# Fitting an antibody to a site of mixed charge

How does one binder meet positive charge, negative charge and exposed hydrocarbon together? This site on a helix-turn-helix transcriptional regulator from Pedobacter poses that problem, with lysines and acidic residues lying around nonpolar helical side chains. All structures and outcomes here are computed, not measured.

Target: MKKEAGIVIKAIRLRLGYKQEYVAQKINISASLLGHIENGRVGLDIDKLYLLANLYHVLPRNILEIAIELYKNKTEDGLDRAISYITTK

Starting antibody Fv: VH: EVQLVESGGGLVQPGGSLRLSCATSGFTFSDYTMSWVRQPPGKALEWLGFIRSKSNGETTEYSASVKGRFSISRDNSQSILYLQMNTLRAEDSATYYCAREYSYSNVIAYWGQGTSVTVSS VL: DIVMTQSPSSLAVSAGEKVTMSCKSSQSVYDSDDGTNYLAWYQQKPGQSPKLLIYWASTRASGVPDRFTGSGSGTDFTLTINGVQAEDLAVYYCKQYLSLYTFGGGTKLELK

Predicted complex (target, then binder):
């Protein structure tokens, strides 16, 4: 699951146009640690999930739901549509 | 489901012009960057250019090989992508593909079936 | 322009063997601001359109079997097929998408 969670938070960050260093600073972690979380080397804990969701203006459960759907081998089209939906104002 | 269908290919003389179309369905066309990619028979894929989404200004970029000769446009109301090819040369003979990116990664992920262009006397 | 060089141009293997193929870029395709290698791999079976296998250098697209692995960073990238199957006969292309887009020349995979 940590690979899928990493893909989802990275996809949302890139969709919103945020740089890795900016996000890391806003949630008070190193850019290196954020990179490890996004590439799946380090797991995304619940506290960081909450902070990222707040920063990205999405619900924490949306991030989790999309990651679970990706883990169950949903297509990348489903990921693309879900991210577009939750990041549209 | 995402569908991309190219048309307008055919036989054309050197120096001639041809316009290709790509009819799209299954997604909100104006939200996506779209590309044209070609492949001469038996040869490698070659990216030709893209046109950005409506929200990113619909600006275009081209490969050096076709810049100044080819022009990409889009009709967002009809969900159609176009490739205008001018001053055609024999080396422009290829299968031409319409392609769509994932919006979050900018990687080309969807391809049409292609349309064949032959430039020959 | 970023030039992509693939090697070998072709190779033949027996089913079940491990295959590696190389993709090298003339400039780094890593963007440190984004934390991303803008490198993708595509599979093109005879008579078919290309299919996305790998993006961000190492992320498998959905539905791509686990035997396909992308690795590398910066300028040097590798596609590995661990246990080649008959349906893997194809030409494999790498593509950089950091600065415009450039495909490599392809690696043709054949079965003995």
């Amino acid at each position: 699951m940590k690979k899928e969670a990493g893909i989802v938070i990275k996809a949302i960050r890139l969709r919103l146009g945020y740089k890795q260093e900016y996000v890391a600073q806003k949630i008070n972690i190193s850019a290196s640690l954020l990179g490890h979380i996004e590439n799946g080397r380090v797991g995304l804990d619940i506290d960081k999930l909450y902070l990222l969701a707040n920063l990205y203006h999405v619900l924490p459960r949306n991030i989790l739901e999309i990651a679970i759907e990706l883990y169950k081998n949903k297509t990348e089209d489903g990921l693309d549509r879900a991210i577009s939906y939750i990041t549209t104002k | 489901e995402v569908q991309l269908v190219e048309s307008g290919g055919g036989l054309v003389q050197p120096g001639g012009s041809l316009r290709l179309s790509c009819a799209t369905s299954g997604f909100t066309f104006s939200d996506y960057t779209m590309s044209w990619v070609r492949q001469p028979p038996g040869k490698a894929l070659e990216w030709l250019g893209f046109i950005r989404s409506k929200s990113n200004g619909e600006t275009t970029e081209y490969s050096a090989s076709v810049k100044g000769r080819f022009s990409i446009s889009r009709d967002n109301s009809q969900s159609i992508l176009y490739l205008q090819m001018n001053t055609l040369r024999a080396e422009d003979s290829a299968t031409y593909y319409c392609a769509r990116e994932y919006s979050y990664s900018n990687v080309i992920a969807y391809w049409g079936q292609g349309t064949s262009v032959t430039v020959s006397s | 322009d970023i030039v992509m060089t693939q090697s070998p141009s072709s190779l033949a293997v027996s089913a079940g063997e491990k295959v590696t193929m190389s993709c090298k870029s003339s400039q780094s395709v890593y963007d440190s601001d984004d934390g991303t290698n803008y490198l993708a791999w595509y599979q093109q079976k005879p008579g078919q359109s290309p299919k996305l296998l790998i993006y961000w250098a190492s992320t498998r697209a959905s539905g791509v079997p686990d035997r396909f692995t992308g690795s590398g960073s910066g300028t040097d990238f590798t596609l590995t097929i661990n246990g080649v199957q008959a349906e893997d006969l194809a030409v494999y292309y790498c593509k950089q998408y950091l600065s415009l887009y450039t495909f490599g020349g392809g690696t043709k995979l054949e079965l003995k």

Numbering is sequential along each chain. Antibody residues are marked heavy or light, and unmarked residues belong to the target. Each design edits the incumbent, the best design so far.

## Design 1

Q: What does heavy Y110->G + light T36->D do?

A: Predicted binding is much weaker, and no reliable pose emerges. Heavy Y110 hydrogen-bonds to D77 in the incumbent, as light T36 does to K10. Glycine removes the first side chain and aspartate charges the second, so either could be responsible.

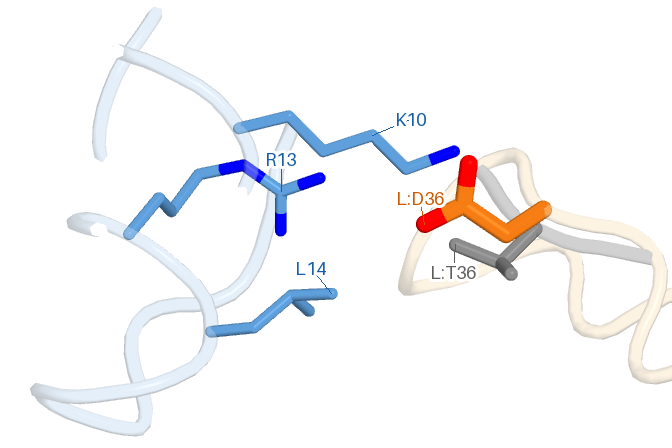
Light T36->D near K10, R13 and L14, overlaid on the incumbent's pose, with the old side chain gray, the new orange and target residues blue. Only one of the repeated predictions is pictured each time, with dashes for its possible hydrogen bonds; the text follows the consensus of the predictions, so the two can differ.

## Design 2

Q: How does heavy Y102->F + heavy Y104->L + light D33->P fare?

A: It is expected to be a far weaker binder, with uncertain placement. Both CDR-H3 tyrosines originally rest against D80, while light D33 pairs with K19 and bonds backbone to backbone with Q20. Proline lacks both the charge and a backbone NH, which may contribute.

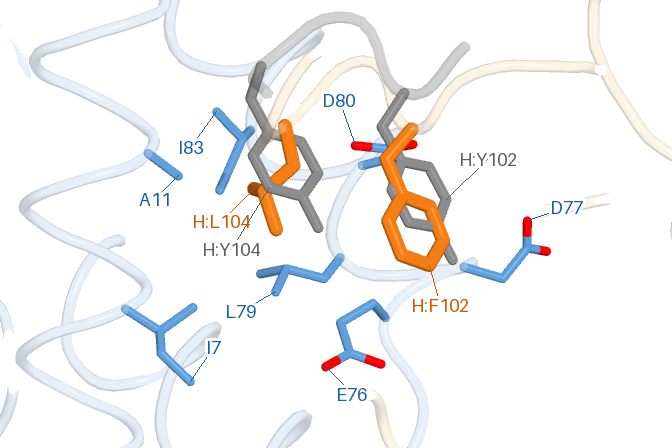
Heavy Y104->L + heavy Y102->F beside A11, E76, L79 and D80.

## Design 3

Q: What follows from the framework edit light Y55->L?

A: Predicted binding is weaker. Tyrosine hydrogen-bonds to E76, whereas leucine keeps no lasting contact. A shorter side chain without a hydroxyl probably cannot serve that carboxylate.

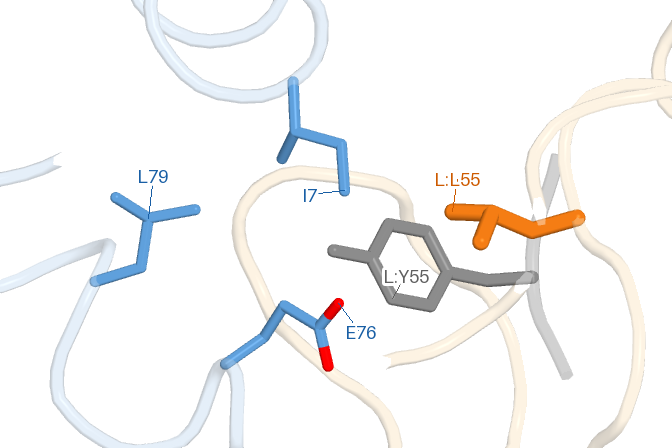
Light Y55->L near I7, E76 and L79.

## Design 4

Q: What about heavy Y104->F + heavy Y110->P, both in CDR-H3?

A: The pair is predicted to strengthen binding and is carried forward. Heavy F104 stays against A11 and L79, adds E76, and hydrogen-bonds through its backbone to D80. Heavy P110 gives up D77, but heavy Y102 gains a hydrogen bond there. Several contacts disappear, including heavy R100's salt bridge to D80. The less polar ring may suit its nonpolar neighbours, though neither edit is isolated.

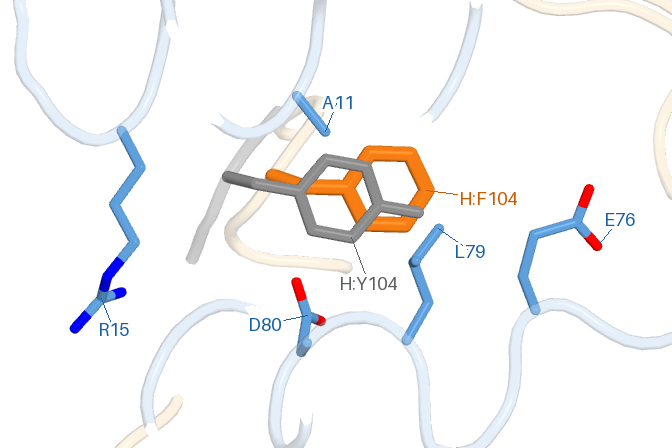
Heavy Y104->F among A11, E76, L79 and D80.

## Design 5

Q: What happens with heavy F104->L alone?

A: Predicted binding is much weaker. Leucine retains A11 and the backbone bond to D80, but shifts from E76 and L79 toward R15 and I83. Heavy Y32 also stops packing against D80. A flat aromatic ring apparently fits here better than a branched chain.

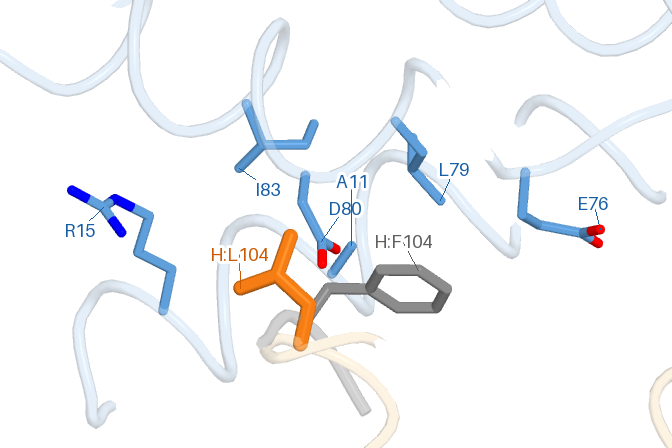
Heavy F104->L with A11, R15, E76, L79 and I83.

## Design 6

Q: How does heavy R100->N + heavy Y102->E + heavy S103->T + light R60->Y compare?

A: Modelled binding is far weaker, without a dependable pose. In the incumbent, heavy R100 and Y102 engage D77, heavy S103 bonds to D80, and light R60's backbone bonds to K3. Removing a positive charge and adding a negative one beside these acids plausibly causes repulsion.

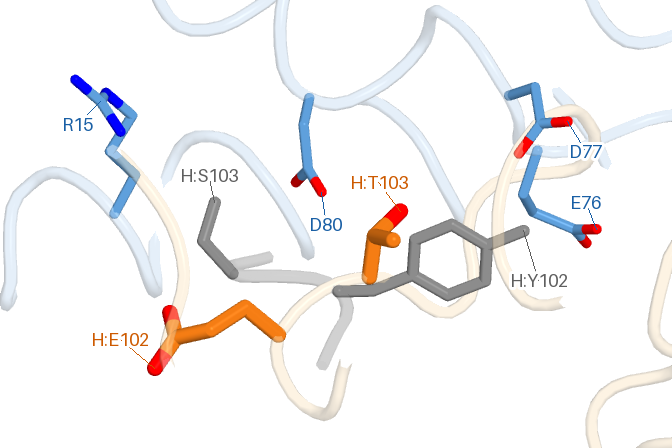
Heavy Y102->E + heavy S103->T overlaid on the incumbent's pose near E76, D77 and D80.

## Design 7

Q: What comes of heavy F104->Y + light Y55->P?

A: This is expected to be a much weaker binder, and its placement is unresolved. Tyrosine returns a hydroxyl to the ring beside A11 and L79, as in the starting design. Proline is the likelier cause, since it removes the hydrogen-bond donor for E76 and may distort the framework.

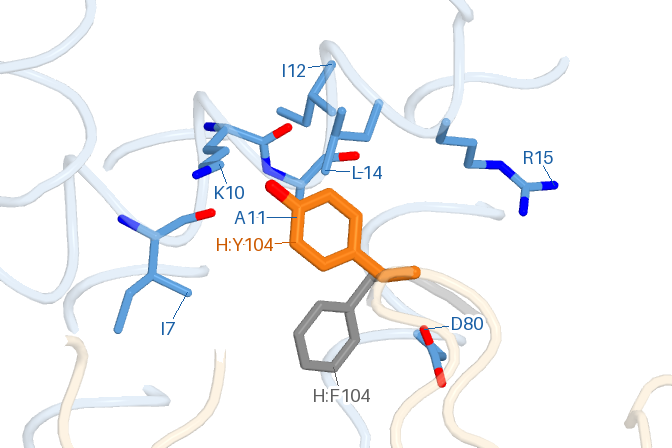
Heavy F104->Y overlaid on the incumbent's pose near A11, L14, R15 and D80.

## Design 8

Q: What is the effect of light S62->T in CDR-L2?

A: Predicted binding is stronger, making this the incumbent. Threonine preserves serine's hydrogen bonds to E76 and its packing against K74 and T75, while also reaching L70. Its extra methyl probably helps, as may light R60 no longer sitting close to the like charge of K3.

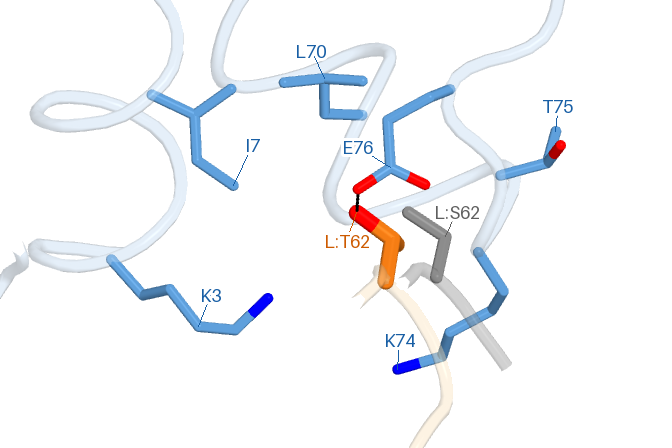
Light S62->T beside L70, K74, T75 and E76.

## Design 9

Q: Where does heavy F27->N + light D34->E + light Y55->K + light T59->V lead?

A: It is predicted to weaken binding greatly, leaving no trustworthy pose. Beforehand, light D34 contacts R13 and L14, light Y55 holds E76, and light T59 meets I7, while heavy F27 has no regular partner. Lysine could in principle pair with E76, but that possibility does not save this combination.

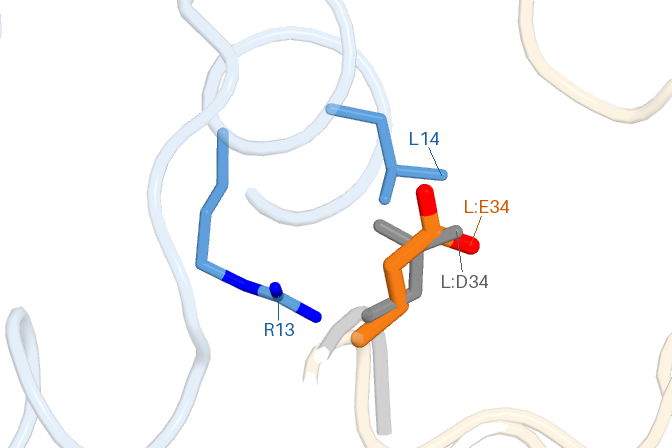
Light D34->E next to R13 and L14.

## Design 10

Q: What results from heavy F27->W + light W56->D + light T59->W + light A61->Q?

A: Predicted binding is far weaker, and the new contacts cannot be assigned. Light W56 normally covers K10 and L14, a broad contact that aspartate is unlikely to replace. Tryptophan at light 59 may also crowd I7.

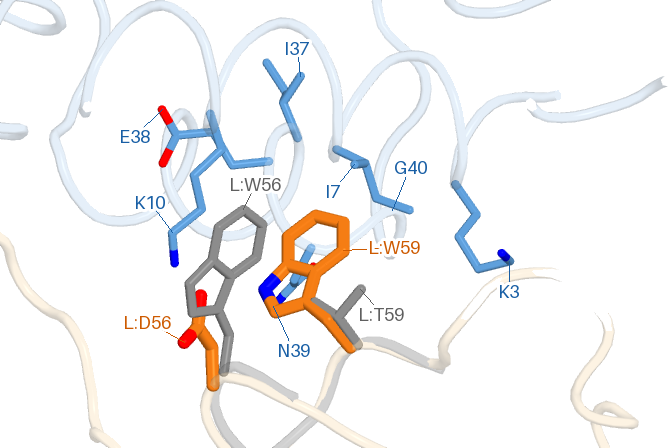
Light W56->D + light T59->W overlaid on the incumbent's pose near I7, K10 and N39.

## Design 11

Q: How does light D33->E + light A61->H + light T62->S perform?

A: Predicted binding is essentially unchanged, so the incumbent stays. Light E33 keeps aspartate's contacts with K19 and Q20. Light H61 adds a hydrogen bond to E76, but light S62 loses L70, and light R60 again approaches K3's charge. These effects may cancel.

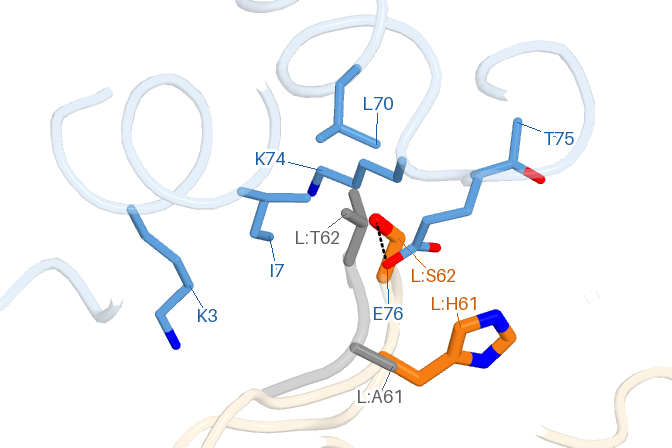
Light T62->S + light A61->H around K3, L70 and E76.

## Design 12

Q: What does heavy F27->E + heavy S103->A + light T36->V + light W56->Y yield?

A: A much weaker binder is expected, with no settled pose. Valine lacks the hydroxyl that light T36 offers K10, tyrosine shrinks the ring over K10 and L14, and alanine trims heavy S103 beside D80. Their separate costs are unknown.

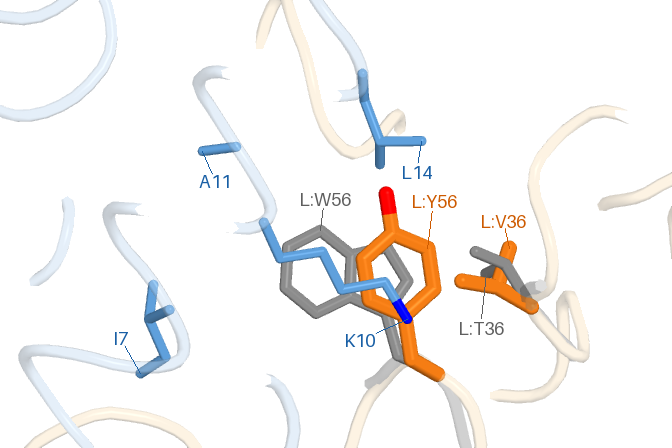
Light W56->Y + light T36->V overlaid on the incumbent's pose near I7, K10 and L14.

## Design 13

Q: What about heavy S103->E + heavy F104->W + light G35->A?

A: Together they are predicted to weaken binding. Heavy E103 gains a salt bridge to R15, and light A35 settles against Q20. However, heavy W104 exchanges A11 and D80 for I83, and light Y55 loses E76. The larger ring may disturb more than the new contacts repay.

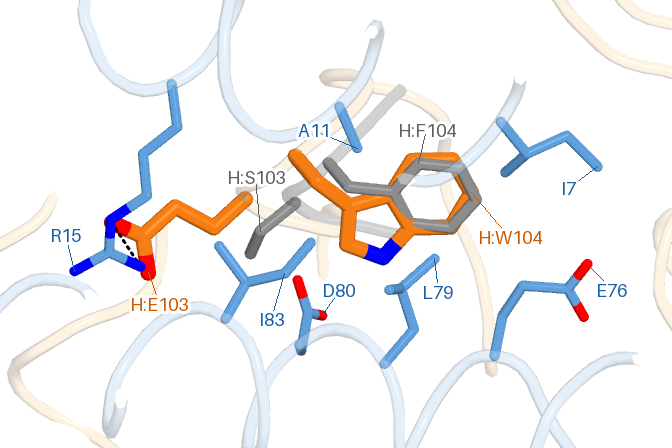
Heavy F104->W + heavy S103->E among A11, R15, E76, D80 and I83.

## Design 14

Q: How does light S32->E + light R60->I + light A61->H + light T62->S fare?

A: It is expected to be a stronger binder and becomes the incumbent. As in design 11, light H61 bonds to E76 while light S62 loses L70. This time light I60 keeps the backbone bond to K3 without bringing a positive charge near it. That may explain the difference, although light E32, which has no persistent contact, could contribute through longer-range attraction.

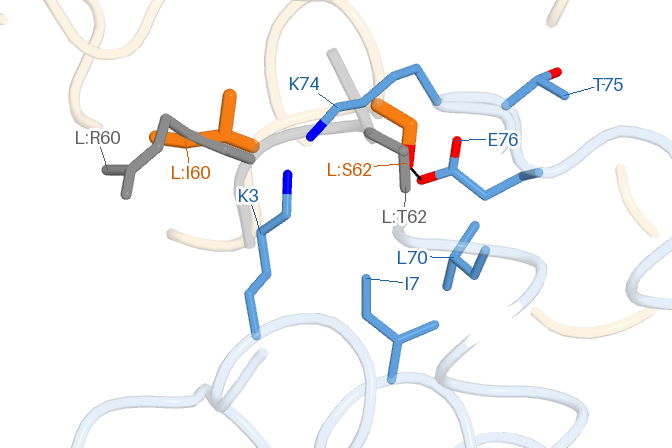
Light T62->S + light R60->I near K3, L70 and E76.

## Design 15

Q: What follows from heavy Y102->V + heavy F104->L + light D33->H?

A: Computed binding is much weaker, and the pose is unreliable. Valine cannot reproduce heavy Y102's hydrogen bond to D77, and histidine removes the acid beside K19. Leucine at heavy 104 is already costly by itself in design 5.

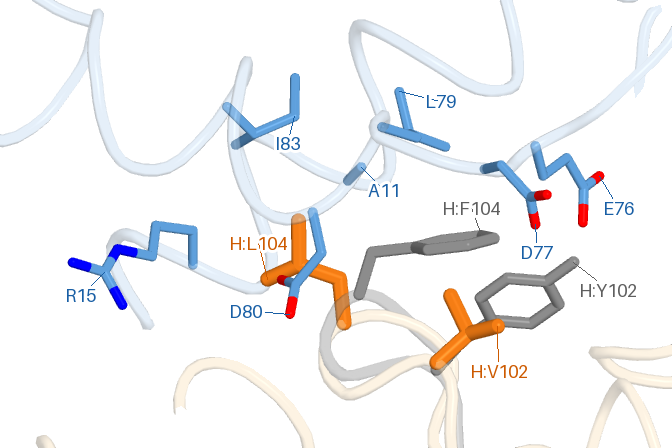
Heavy F104->L + heavy Y102->V beside A11, E76, D77 and L79.

## Design 16

Q: What does light D34->H do in CDR-L1?

A: Predicted binding is weaker. Both residues bond through the backbone to R13 and lie against L14, so the contacts do not explain the result. Losing negative charge near a basic patch is one possibility.

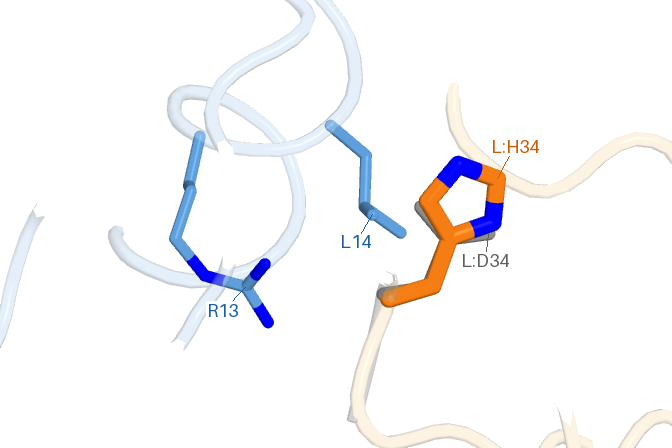
Light D34->H alongside R13 and L14.

## Design 17

Q: What happens with heavy T28->A + heavy S55->E + heavy P110->W?

A: Predicted binding is stronger, and all three edits are kept. Heavy W110 lies against D77, restoring a contact that proline lacks, although light H61 loses its bond to E76. Heavy 28 and 55 have no stable contact before or after, so tryptophan is the likeliest contributor, though it is not tested alone.

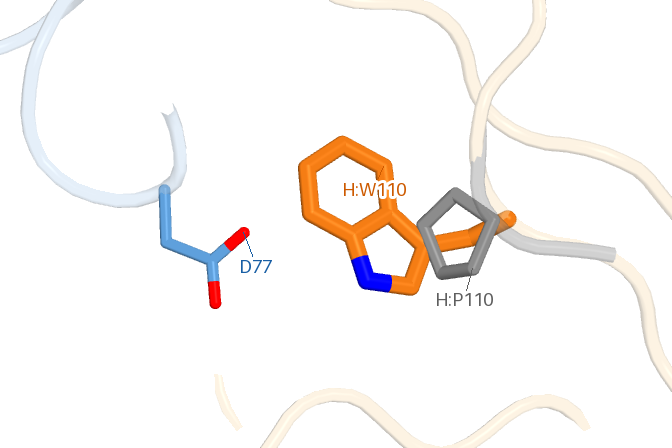
Heavy P110->W beside D77.

## Design 18

Q: How does heavy Y102->F + light S58->D + light I60->V + light H61->F compare?

A: The set is predicted to weaken binding sharply. Heavy F102 moves from E76 to D80, light V60 loses the backbone bond to K3, and light D58 no longer grazes N39. Heavy F104 also loses E76 and its backbone bond to D80. New contacts, including light F61 against E76 and heavy E55 paired with R15, apparently cannot compensate.

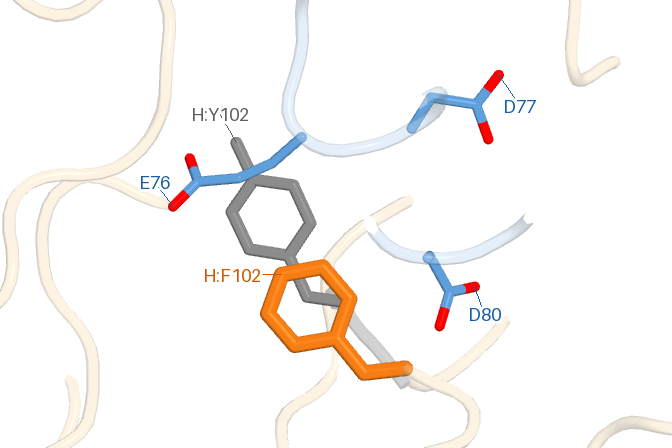
Heavy Y102->F near E76, D77 and D80.

## What this target wants

Design 17 is the best overall, with far stronger predicted binding than the start. It carries heavy T28->A + heavy S55->E + heavy Y104->F + heavy Y110->W + light S32->E + light R60->I + light A61->H.

Final Fv: VH: EVQLVESGGGLVQPGGSLRLSCATSGFAFSDYTMSWVRQPPGKALEWLGFIRSKENGETTEYSASVKGRFSISRDNSQSILYLQMNTLRAEDSATYYCAREYSFSNVIAWWGQGTSVTVSS VL: DIVMTQSPSSLAVSAGEKVTMSCKSSQSVYDEDDGTNYLAWYQQKPGQSPKLLIYWASTIHSGVPDRFTGSGSGTDFTLTINGVQAEDLAVYYCKQYLSLYTFGGGTKLELK

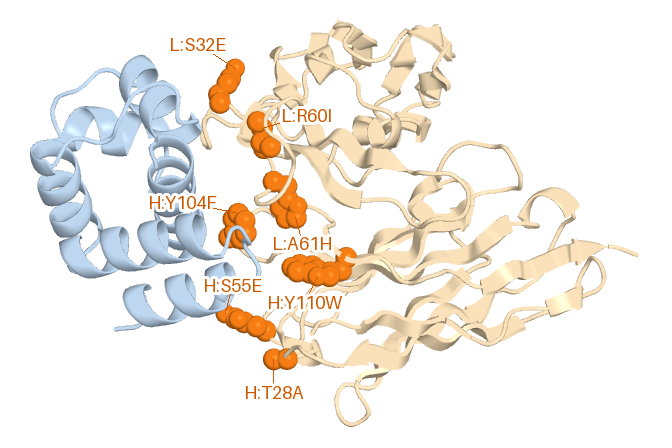
The final complex, with the target pale blue, the binder pale orange and side chains that differ from the start as orange spheres.

The predictions favor aromatic rings along the stretch from E76 to D80: heavy F104 against A11 and L79, heavy Y102 against E76, heavy W110 against D77 and heavy Y32 against D80. The backbones of heavy S103 and F104 also hold D80. For E76, they favor hydroxyl donors, namely light Y55 and serine or threonine at light 62, with threonine ahead in the only direct comparison.

On the basic side, the favored designs keep light W56 across K10 and L14, light T36 at K10, light T59 at I7, and acids at light 33 and 34. A neutral light 60 appears to suit K3. Most of these preferences rest on combined edits and remain tentative.

Single edits argue most directly against leucine at heavy 104 or light 55, and histidine at light 34. The predictions also discourage replacing several established contacts at once, even when a new salt bridge forms.